Designing a nanobody against a bacterial DUF5615 protein

How does a binder cover greasy side chains without stranding the charges around them? This site on a bacterial DUF5615 domain-containing protein poses that problem, with hydrophobic strand residues lying among lysines, arginines and carboxylates. All structures and outcomes here are computed, with no binding experiment behind them.

Target sequence: MRIPKFITDVNVEKGVVDFLRDEGYDVKWVADLDVAMSDQRLLDLANKEQRILVTNDKDFGELTFLQKKLSVGIILIRIKGRKASDKVKLTKKLLQDHSDRLPNHFVVVSRTKFRFIPMGRSQ

Starting nanobody: DVQLVESGGGLVQPGGSLRLSCAASGFTVSTRDMGWFRQAPGKEREFIGAIFSGDDDLFYAVSVKGRFTISRDNSKNTLYLQMNSLRPEDTAVYYCAAEPGAYSWDSSFKYWGQGTLVTVSS

Here is the predicted structure of the unmutated complex.
């Protein structure tokens, strides 16, 4: 299984990005690149470099999944409470327990469960 | 034992409507994430939509959003897919699916029905 690479949109907290980097993952954060980066440019980069999208944005995550704009994988963080530490804790658990299931899945992270929805092939 | 049985498929003209039913046994439909998938001949299985337990959030594939509606009837323990404005590209075998448990850190669709065929004939 290949070690996943990530791209995170501008709204993903620095604490989550730092956690992923500290664990040794290759993470591109839109805030480090271009805070005004369009969704299309982000998706082009993610596809080119085979990066799993991490996002807090329900509409962006769902549209990307439903229009099959990214087949590598998507992690949508949907939790109550706004502290980065809560998101780090759940992301850590996801990676510890289920990292082999991230490719080709739309993963929805909530306070009580992880949802793994298989992505169809693009066509 | 968990079982899912789809029904309601058939032949329909373009622009027509069908309602698919998924009768569940072995669990209560409101307590699990449930979804609809379809598989056209020669294609991979495609996600249509899902209804999540707890917050009842609904997701729909863009190809069906605005035309298809997912709902539950707890008194009949049944999940529905209302399909309106049907198109020839909606022709497929439609599958109902459910997650393994009501509370899980690992929620994926494990249980599947055998499917019901929908043919939209132009």
């Amino acid at each position: 299984m290949r070690i996943p690479k990530f791209i995170t949109d501008v709204n993903v907290e620095k604490g989550v990005v730092d956690f992923l980097r500290d664990e040794g993952y290759d993470v591109k954060w839109v805030a480090d690149l271009d805070v005004a980066m369009s969704d299309q440019r982000l998706l082009d980069l993610a596809n080119k470099e085979q990066r799993i999208l991490v996002t807090n944005d329900k509409d962006f995550g769902e549209l990307t999944f439903l229009q099959k704009k990214l087949s590598v994988g998507i992690i949508l963080i949907r939790i109550k409470g706004r502290k980065a530490s809560d998101k780090v804790k759940l992301t850590k658990k996801l990676l510890q327990d289920h990292s082999d299931r991230l490719p080709n899945h739309f993963v929805v992270v909530s306070r009580t469960k992880f949802r793994f929805i298989p992505m169809g092939r693009s066509q | 034992d968990v079982q899912l049985v789809e029904s309601g498929g058939g032949l329909v003209q373009p622009g027509g409507s069908l309602r698919l039913s998924c009768a569940a046994s072995g669990f209560t439909v409101s307590t699990r994430d449930m979804g609809w998938f379809r598989q056209a001949p020669g294609k991979e299985r495609e996600f249509i939509g899902a209804i999540f337990s707890g917050d009842d959030d609904l997701f729909y594939a863009v190809s069906v959003k605005g035309r298809f509606t997912i709902s539950r009837d707890n008194s009949k323990n049944t999940l529905y897919l209302q399909m309106n404005s049907l198109r020839p590209e909606d022709t497929a075998v439609y599958y109902c699916a459910a997650e393994p448990g009501a509370y899980s850190w690992d929620s994926s669709f494990k249980y599947w029905g055998q499917g019901t065929l929908v043919t939209v004939s132009s």

Numbering is sequential along each chain, and residues belong to the binder unless marked as the target's.

In the starting design, Asp33 forms salt bridges with target Lys113 and Arg115, Ser104 grazes the surface, and Trp105 lies against target Leu90, Lys93 and Phe114. Are Asp33 to Trp, Ser104 to Trp and Trp105 to Thr together expected to increase affinity?

Prediction: No, a decrease is expected. No reliable pose emerges, though losing both salt bridges and aromatic packing is a plausible cause.

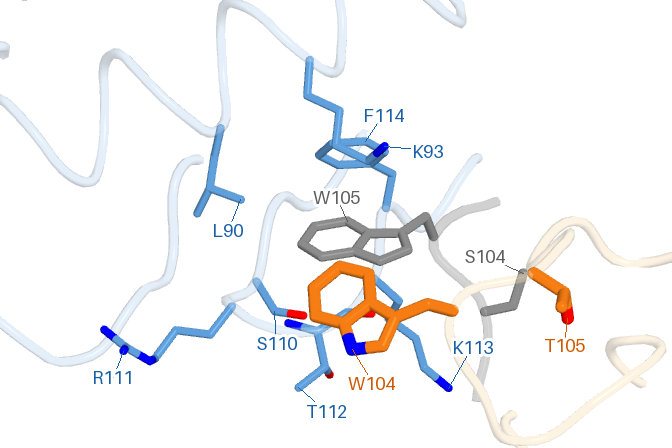
Trp105 to Thr and Ser104 to Trp are overlaid on the earlier pose near target Lys93 and Phe114, with old side chains gray, new ones orange and target residues blue. Only one of the repeated predictions is pictured each time, with dashes for its possible hydrogen bonds; the text goes by what most predictions agree on, which may be fewer bonds.

Phe52 rests on target Arg115 and Ile117, while Ser53 and Ser108 hydrogen-bond to target Lys113 and Arg101, respectively. Is combining Phe52 to Ile, Ser53 to Glu and Ser108 to Asp any cause for concern?

Prediction: Yes, binding is predicted to worsen. The mutant cannot be placed confidently, so no single mutation can be blamed.

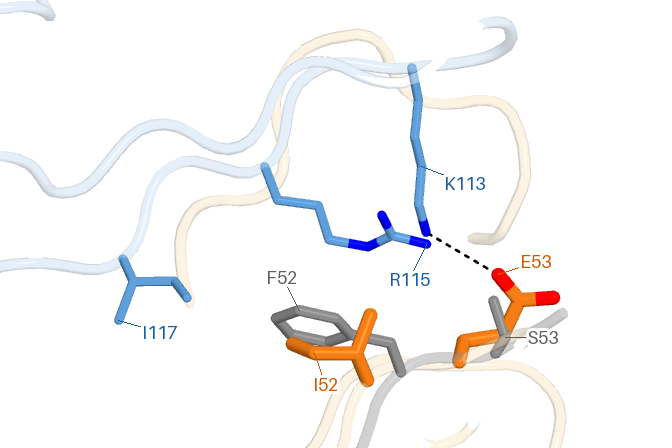
Ser53 to Glu and Phe52 to Ile appear with target Lys113, Arg115 and Ile117.

Phe52 covers target Ile117, Tyr103 touches target Thr112, and Ser107 pairs its backbone with target Phe114 and Phe116. What is the net effect of Phe52 to Asp, Tyr103 to Asn and Ser107 to Tyr?

Prediction: A net loss in computed binding, with no dependable pose. Removing two rings may cost packing, and the new tyrosine may crowd the paired backbones.

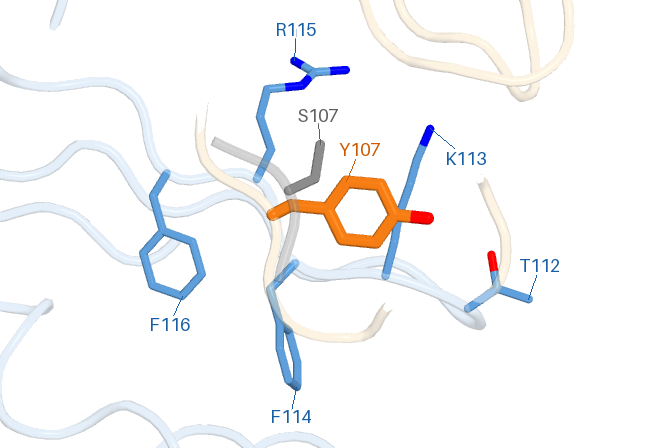
Ser107 to Tyr appears beside target Thr112 through Phe116.

Asp57 pairs with target Arg78, Trp105 leans on target Lys93 and Phe114, and Asp106 pairs with target Arg101. Should Asp57 to Glu, Trp105 to Glu and Asp106 to Val go into affinity maturation?

Prediction: Yes, they boost modelled binding, and this mutant becomes the current lead. The longer Glu57 reaches target Lys58 as well as Arg78. Glu105 keeps the backbone bond to target Phe114, forms a salt bridge with target Lys93 and hydrogen-bonds to target His98, while Val106 packs against target His98 and Phe116. Together these gains presumably outweigh the lost contacts and the closeness of Glu105 to target Asp97.

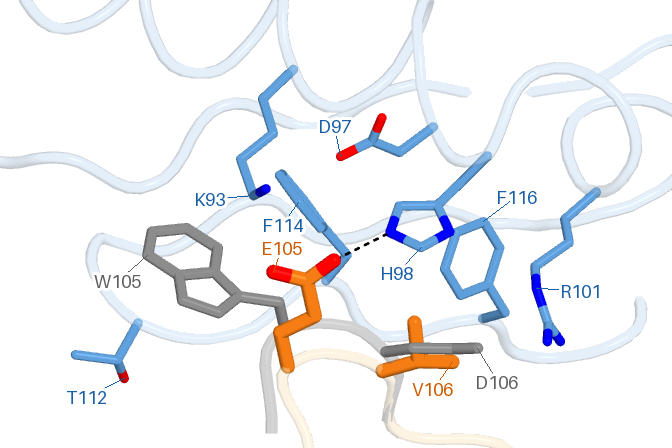
Trp105 to Glu and Asp106 to Val appear with target Lys93, His98 and Phe116.

Gly101 skims target Lys113, Ser104 makes a backbone hydrogen bond with it, and Val106 contacts target His98 and Phe116. How do Gly101 to Asp, Ser104 to Tyr and Val106 to His affect recognition?

Prediction: Recognition is expected to suffer. Asp101 makes no lasting contact, Tyr104 loses the backbone bond, and His106 trades target His98 for Arg101. Glu105 also releases target His98, suggesting a less well seated CDR3 loop.

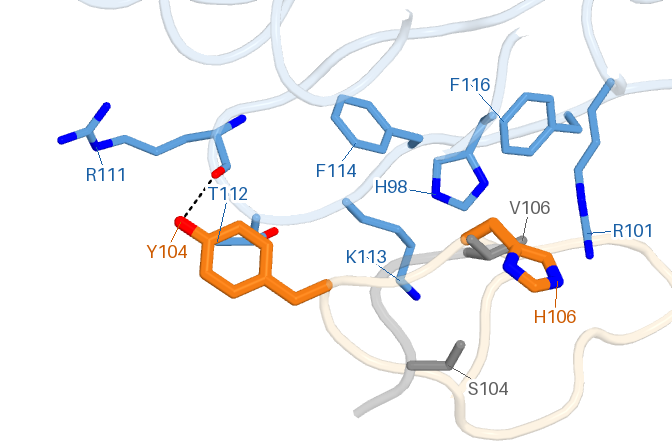
Val106 to His and Ser104 to Tyr appear with target His98, Arg101 and Lys113.

Phe52 lies across target Arg115 and Ile117. Could Phe52 to Asp alone give a tighter hold?

Prediction: No, a far looser hold is predicted, without a trustworthy pose. Although aspartate could pair with arginine, this spot apparently needs a broad nonpolar face.

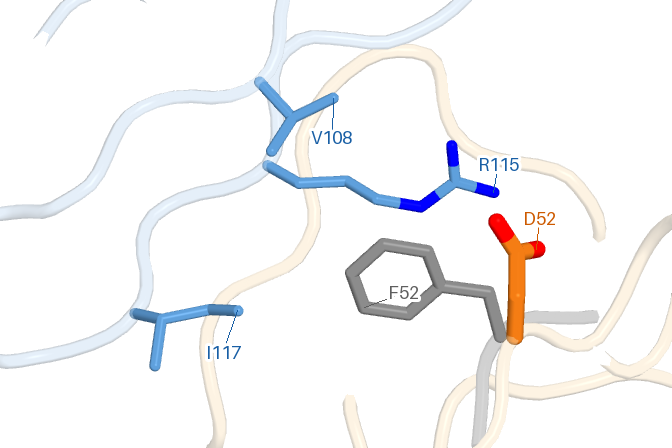
Phe52 to Asp is overlaid on the earlier pose near target Val108, Arg115 and Ile117.

Ser108 now only brushes target Arg101 and Phe116. Is Ser108 to Val expected to increase affinity?

Prediction: Yes, an increase is expected, and the mutation joins the current lead. Valine settles against target Phe116, probably replacing an underused hydroxyl with useful hydrophobic contact. Elsewhere, Leu58 and Phe59 gain contacts with target Lys58.

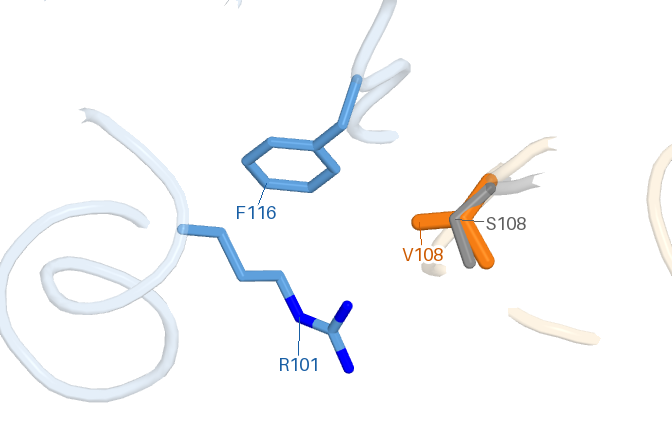
Ser108 to Val appears with target Arg101 and Phe116.

Phe52 covers target Val108, Arg115 and Ile117, and Leu58 makes a backbone hydrogen bond with target Lys58. Is combining Phe52 to Asp and Leu58 to Lys any cause for concern?

Prediction: Yes, binding is predicted to worsen greatly. No credible pose emerges, and the aspartate, already damaging alone, probably explains the loss.

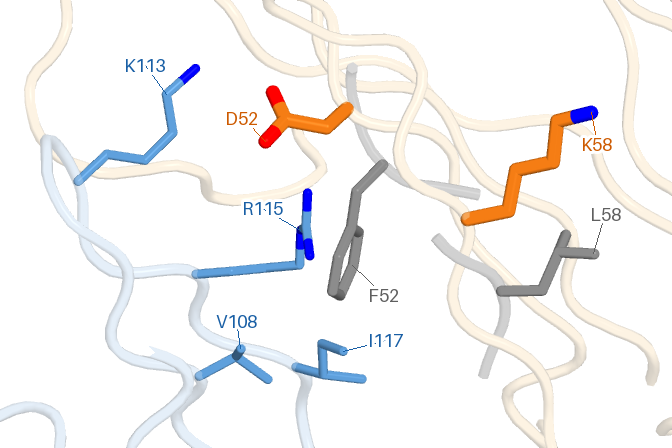
Phe52 to Asp and Leu58 to Lys appear with target Val108, Arg115 and Ile117.

Leu58 has that backbone bond, whereas Pro100 makes no regular target contact. What is the net effect of Leu58 to Lys and Pro100 to Gly?

Prediction: Essentially none on computed binding, so the current lead stands. Gly100 stays uninvolved and the backbone bond survives, presumably because it needs no particular side chain.

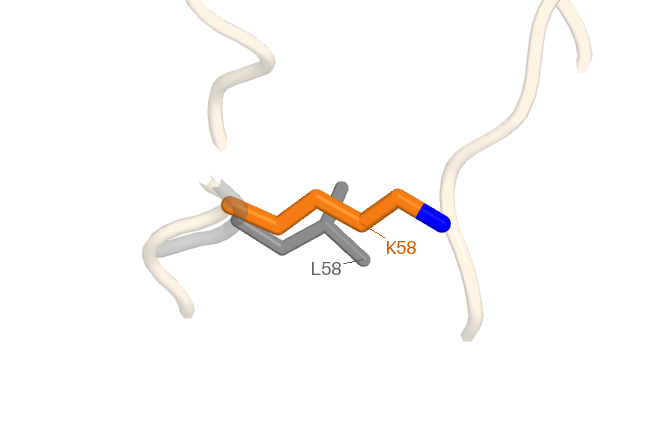
Leu58 to Lys appears with no target residue close enough to draw.

Asp56 in CDR2 has no steady partner on the target. Should Asp56 to Gly go into affinity maturation?

Prediction: It is optional, since modelled binding seems unaffected, and it is not kept. Glycine also finds no partner, so little seems to be at stake.

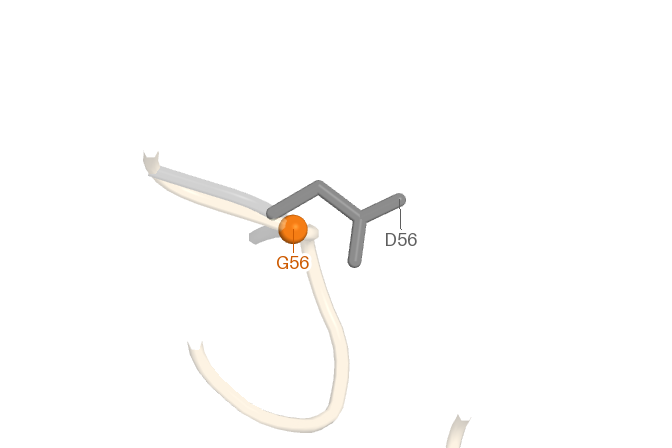
Asp56 to Gly appears without nearby target residues.

Leu58 meets target Lys58 through a backbone bond. How does Leu58 to Lys alone affect recognition?

Prediction: Computed recognition looks essentially the same, and leucine stays. The bond again persists, supporting a minor role for this side chain.

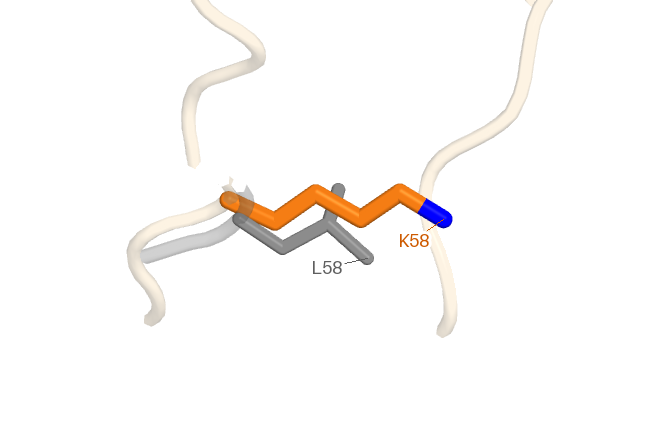
Leu58 to Lys is shown with no target residue in range.

Glu57 bridges target Lys58 and Arg78, and Phe109 rests on target Ile117. Could Glu57 to Gly with Phe109 to Trp tighten the hold?

Prediction: No, a much looser hold is expected. Glycine forfeits both salt bridges, and the bulkier Trp109 makes only glancing contact. Either loss could be responsible.

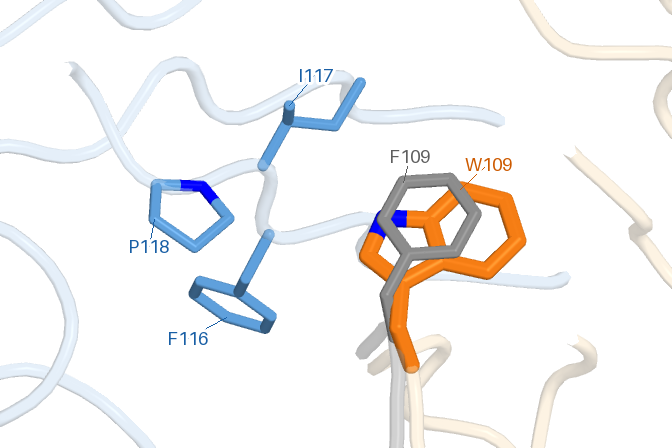
Phe109 to Trp appears with target Phe116, Ile117 and Pro118.

Val106 sits against target His98 and Phe116. Is Val106 to Trp expected to increase affinity?

Prediction: No, little change is expected, and valine stays. Tryptophan contacts target His98, Arg101 and Phe114 but leaves target Phe116, while Glu105 loses its bond to target His98. Gains and losses may cancel.

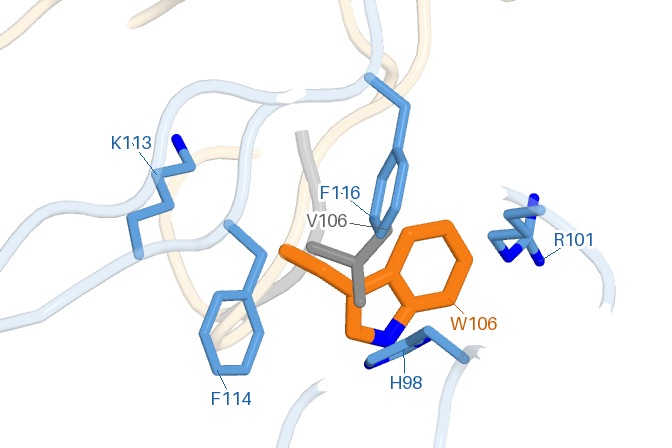
Val106 to Trp appears with target His98, Arg101, Phe114 and Phe116.

Arg32 in CDR1 makes no lasting target contact, and Gly101 scarcely reaches target Lys113. Is combining Arg32 to His and Gly101 to Asp any cause for concern?

Prediction: No, binding is predicted to improve, and both mutations enter the current lead. Neither residue gains a contact that explains this. The effect may be indirect, since Ser53 and Ala102 gain backbone hydrogen bonds with target Arg115 and Lys113, respectively.

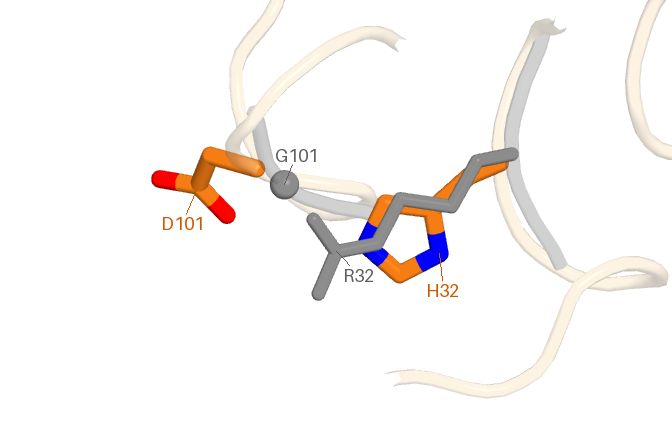
Gly101 to Asp and Arg32 to His appear without nearby target residues.

Phe52 covers target Val108, Arg115 and Ile117, Ser104 has a backbone bond with target Lys113, and the binder's Val108 touches target Phe116. What is the net effect of Phe52 to Leu, Ser104 to Asp and Val108 to Gly?

Prediction: A large net loss in computed binding. Leu52 retains only target Arg115, Asp104 loses the bond, and Gly108 hardly reaches target Phe116. Reduced hydrophobic cover likely contributes.

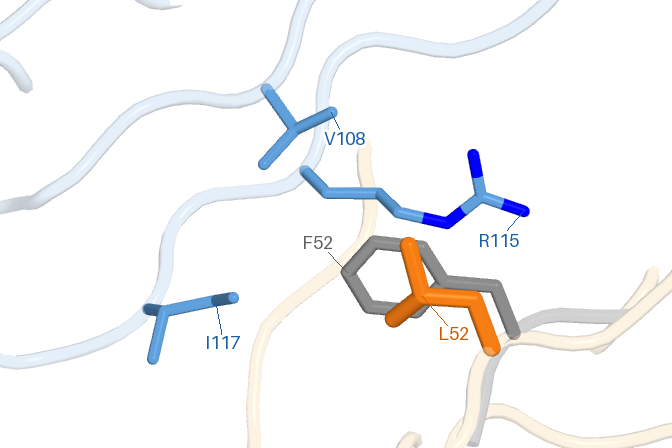
Phe52 to Leu appears with target Val108, Arg115 and Ile117.

Phe52 covers that same patch, Phe59 lies against target Leu76 and Phe106, and Glu105 engages target Lys93 and His98. Should Phe52 to Tyr, Phe59 to Tyr and Glu105 to Gln go into affinity maturation?

Prediction: No, they severely undermine modelled binding. Tyr59 keeps its neighbours, but Tyr52 loses target Ile117, and neutral Gln105 lacks the salt bridge to target Lys93 and the bond to target His98. Lost charge pairing and poorly accommodated hydroxyls are both possible causes.

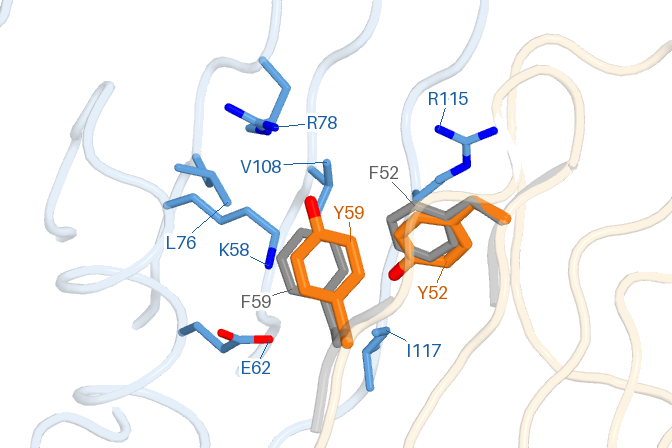
Phe59 to Tyr and Phe52 to Tyr appear with target Leu76, Val108, Arg115 and Ile117.

The best design carries Arg32 to His, Asp57 to Glu, Gly101 to Asp, Trp105 to Glu, Asp106 to Val and Ser108 to Val. It is predicted to bind far better than the start, with moderate confidence in its interface.

Final sequence: DVQLVESGGGLVQPGGSLRLSCAASGFTVSTHDMGWFRQAPGKEREFIGAIFSGDDELFYAVSVKGRFTISRDNSKNTLYLQMNSLRPEDTAVYYCAAEPDAYSEVSVFKYWGQGTLVTVSS

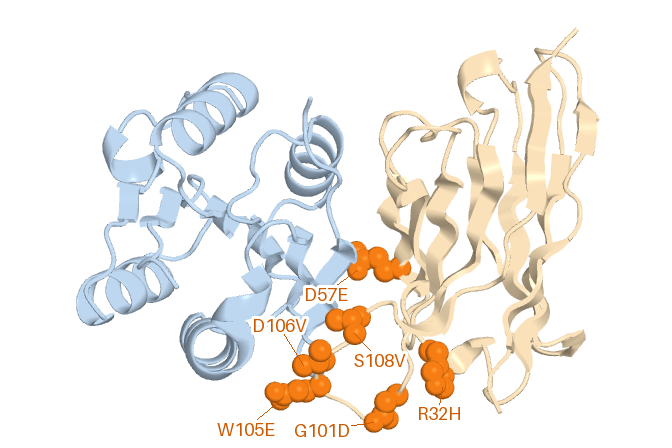
The final complex shows the target in pale blue, the binder in pale orange and the mutated side chains as orange spheres.

Against this target, the predictions favor nonpolar cover for the strands, supplied by Phe52, Phe59, Val106, Val108 and Phe109. Single mutations support phenylalanine at 52 and valine at 108 most directly, while 106 also accepts tryptophan. Around that core, the favored design sets Asp33, Glu57, Glu99 and Glu105 against target lysines and arginines, and pairs the backbone of residues 105 and 107 with target Phe114 and Phe116. Positions 56, 58 and 100 tolerate the changes tried. The predictions argue against replacing Phe52, especially with aspartate, and, on evidence from combined mutations only, against removing the acids at 33, 57 and 105 or adding bulk at 104, 107 and 109.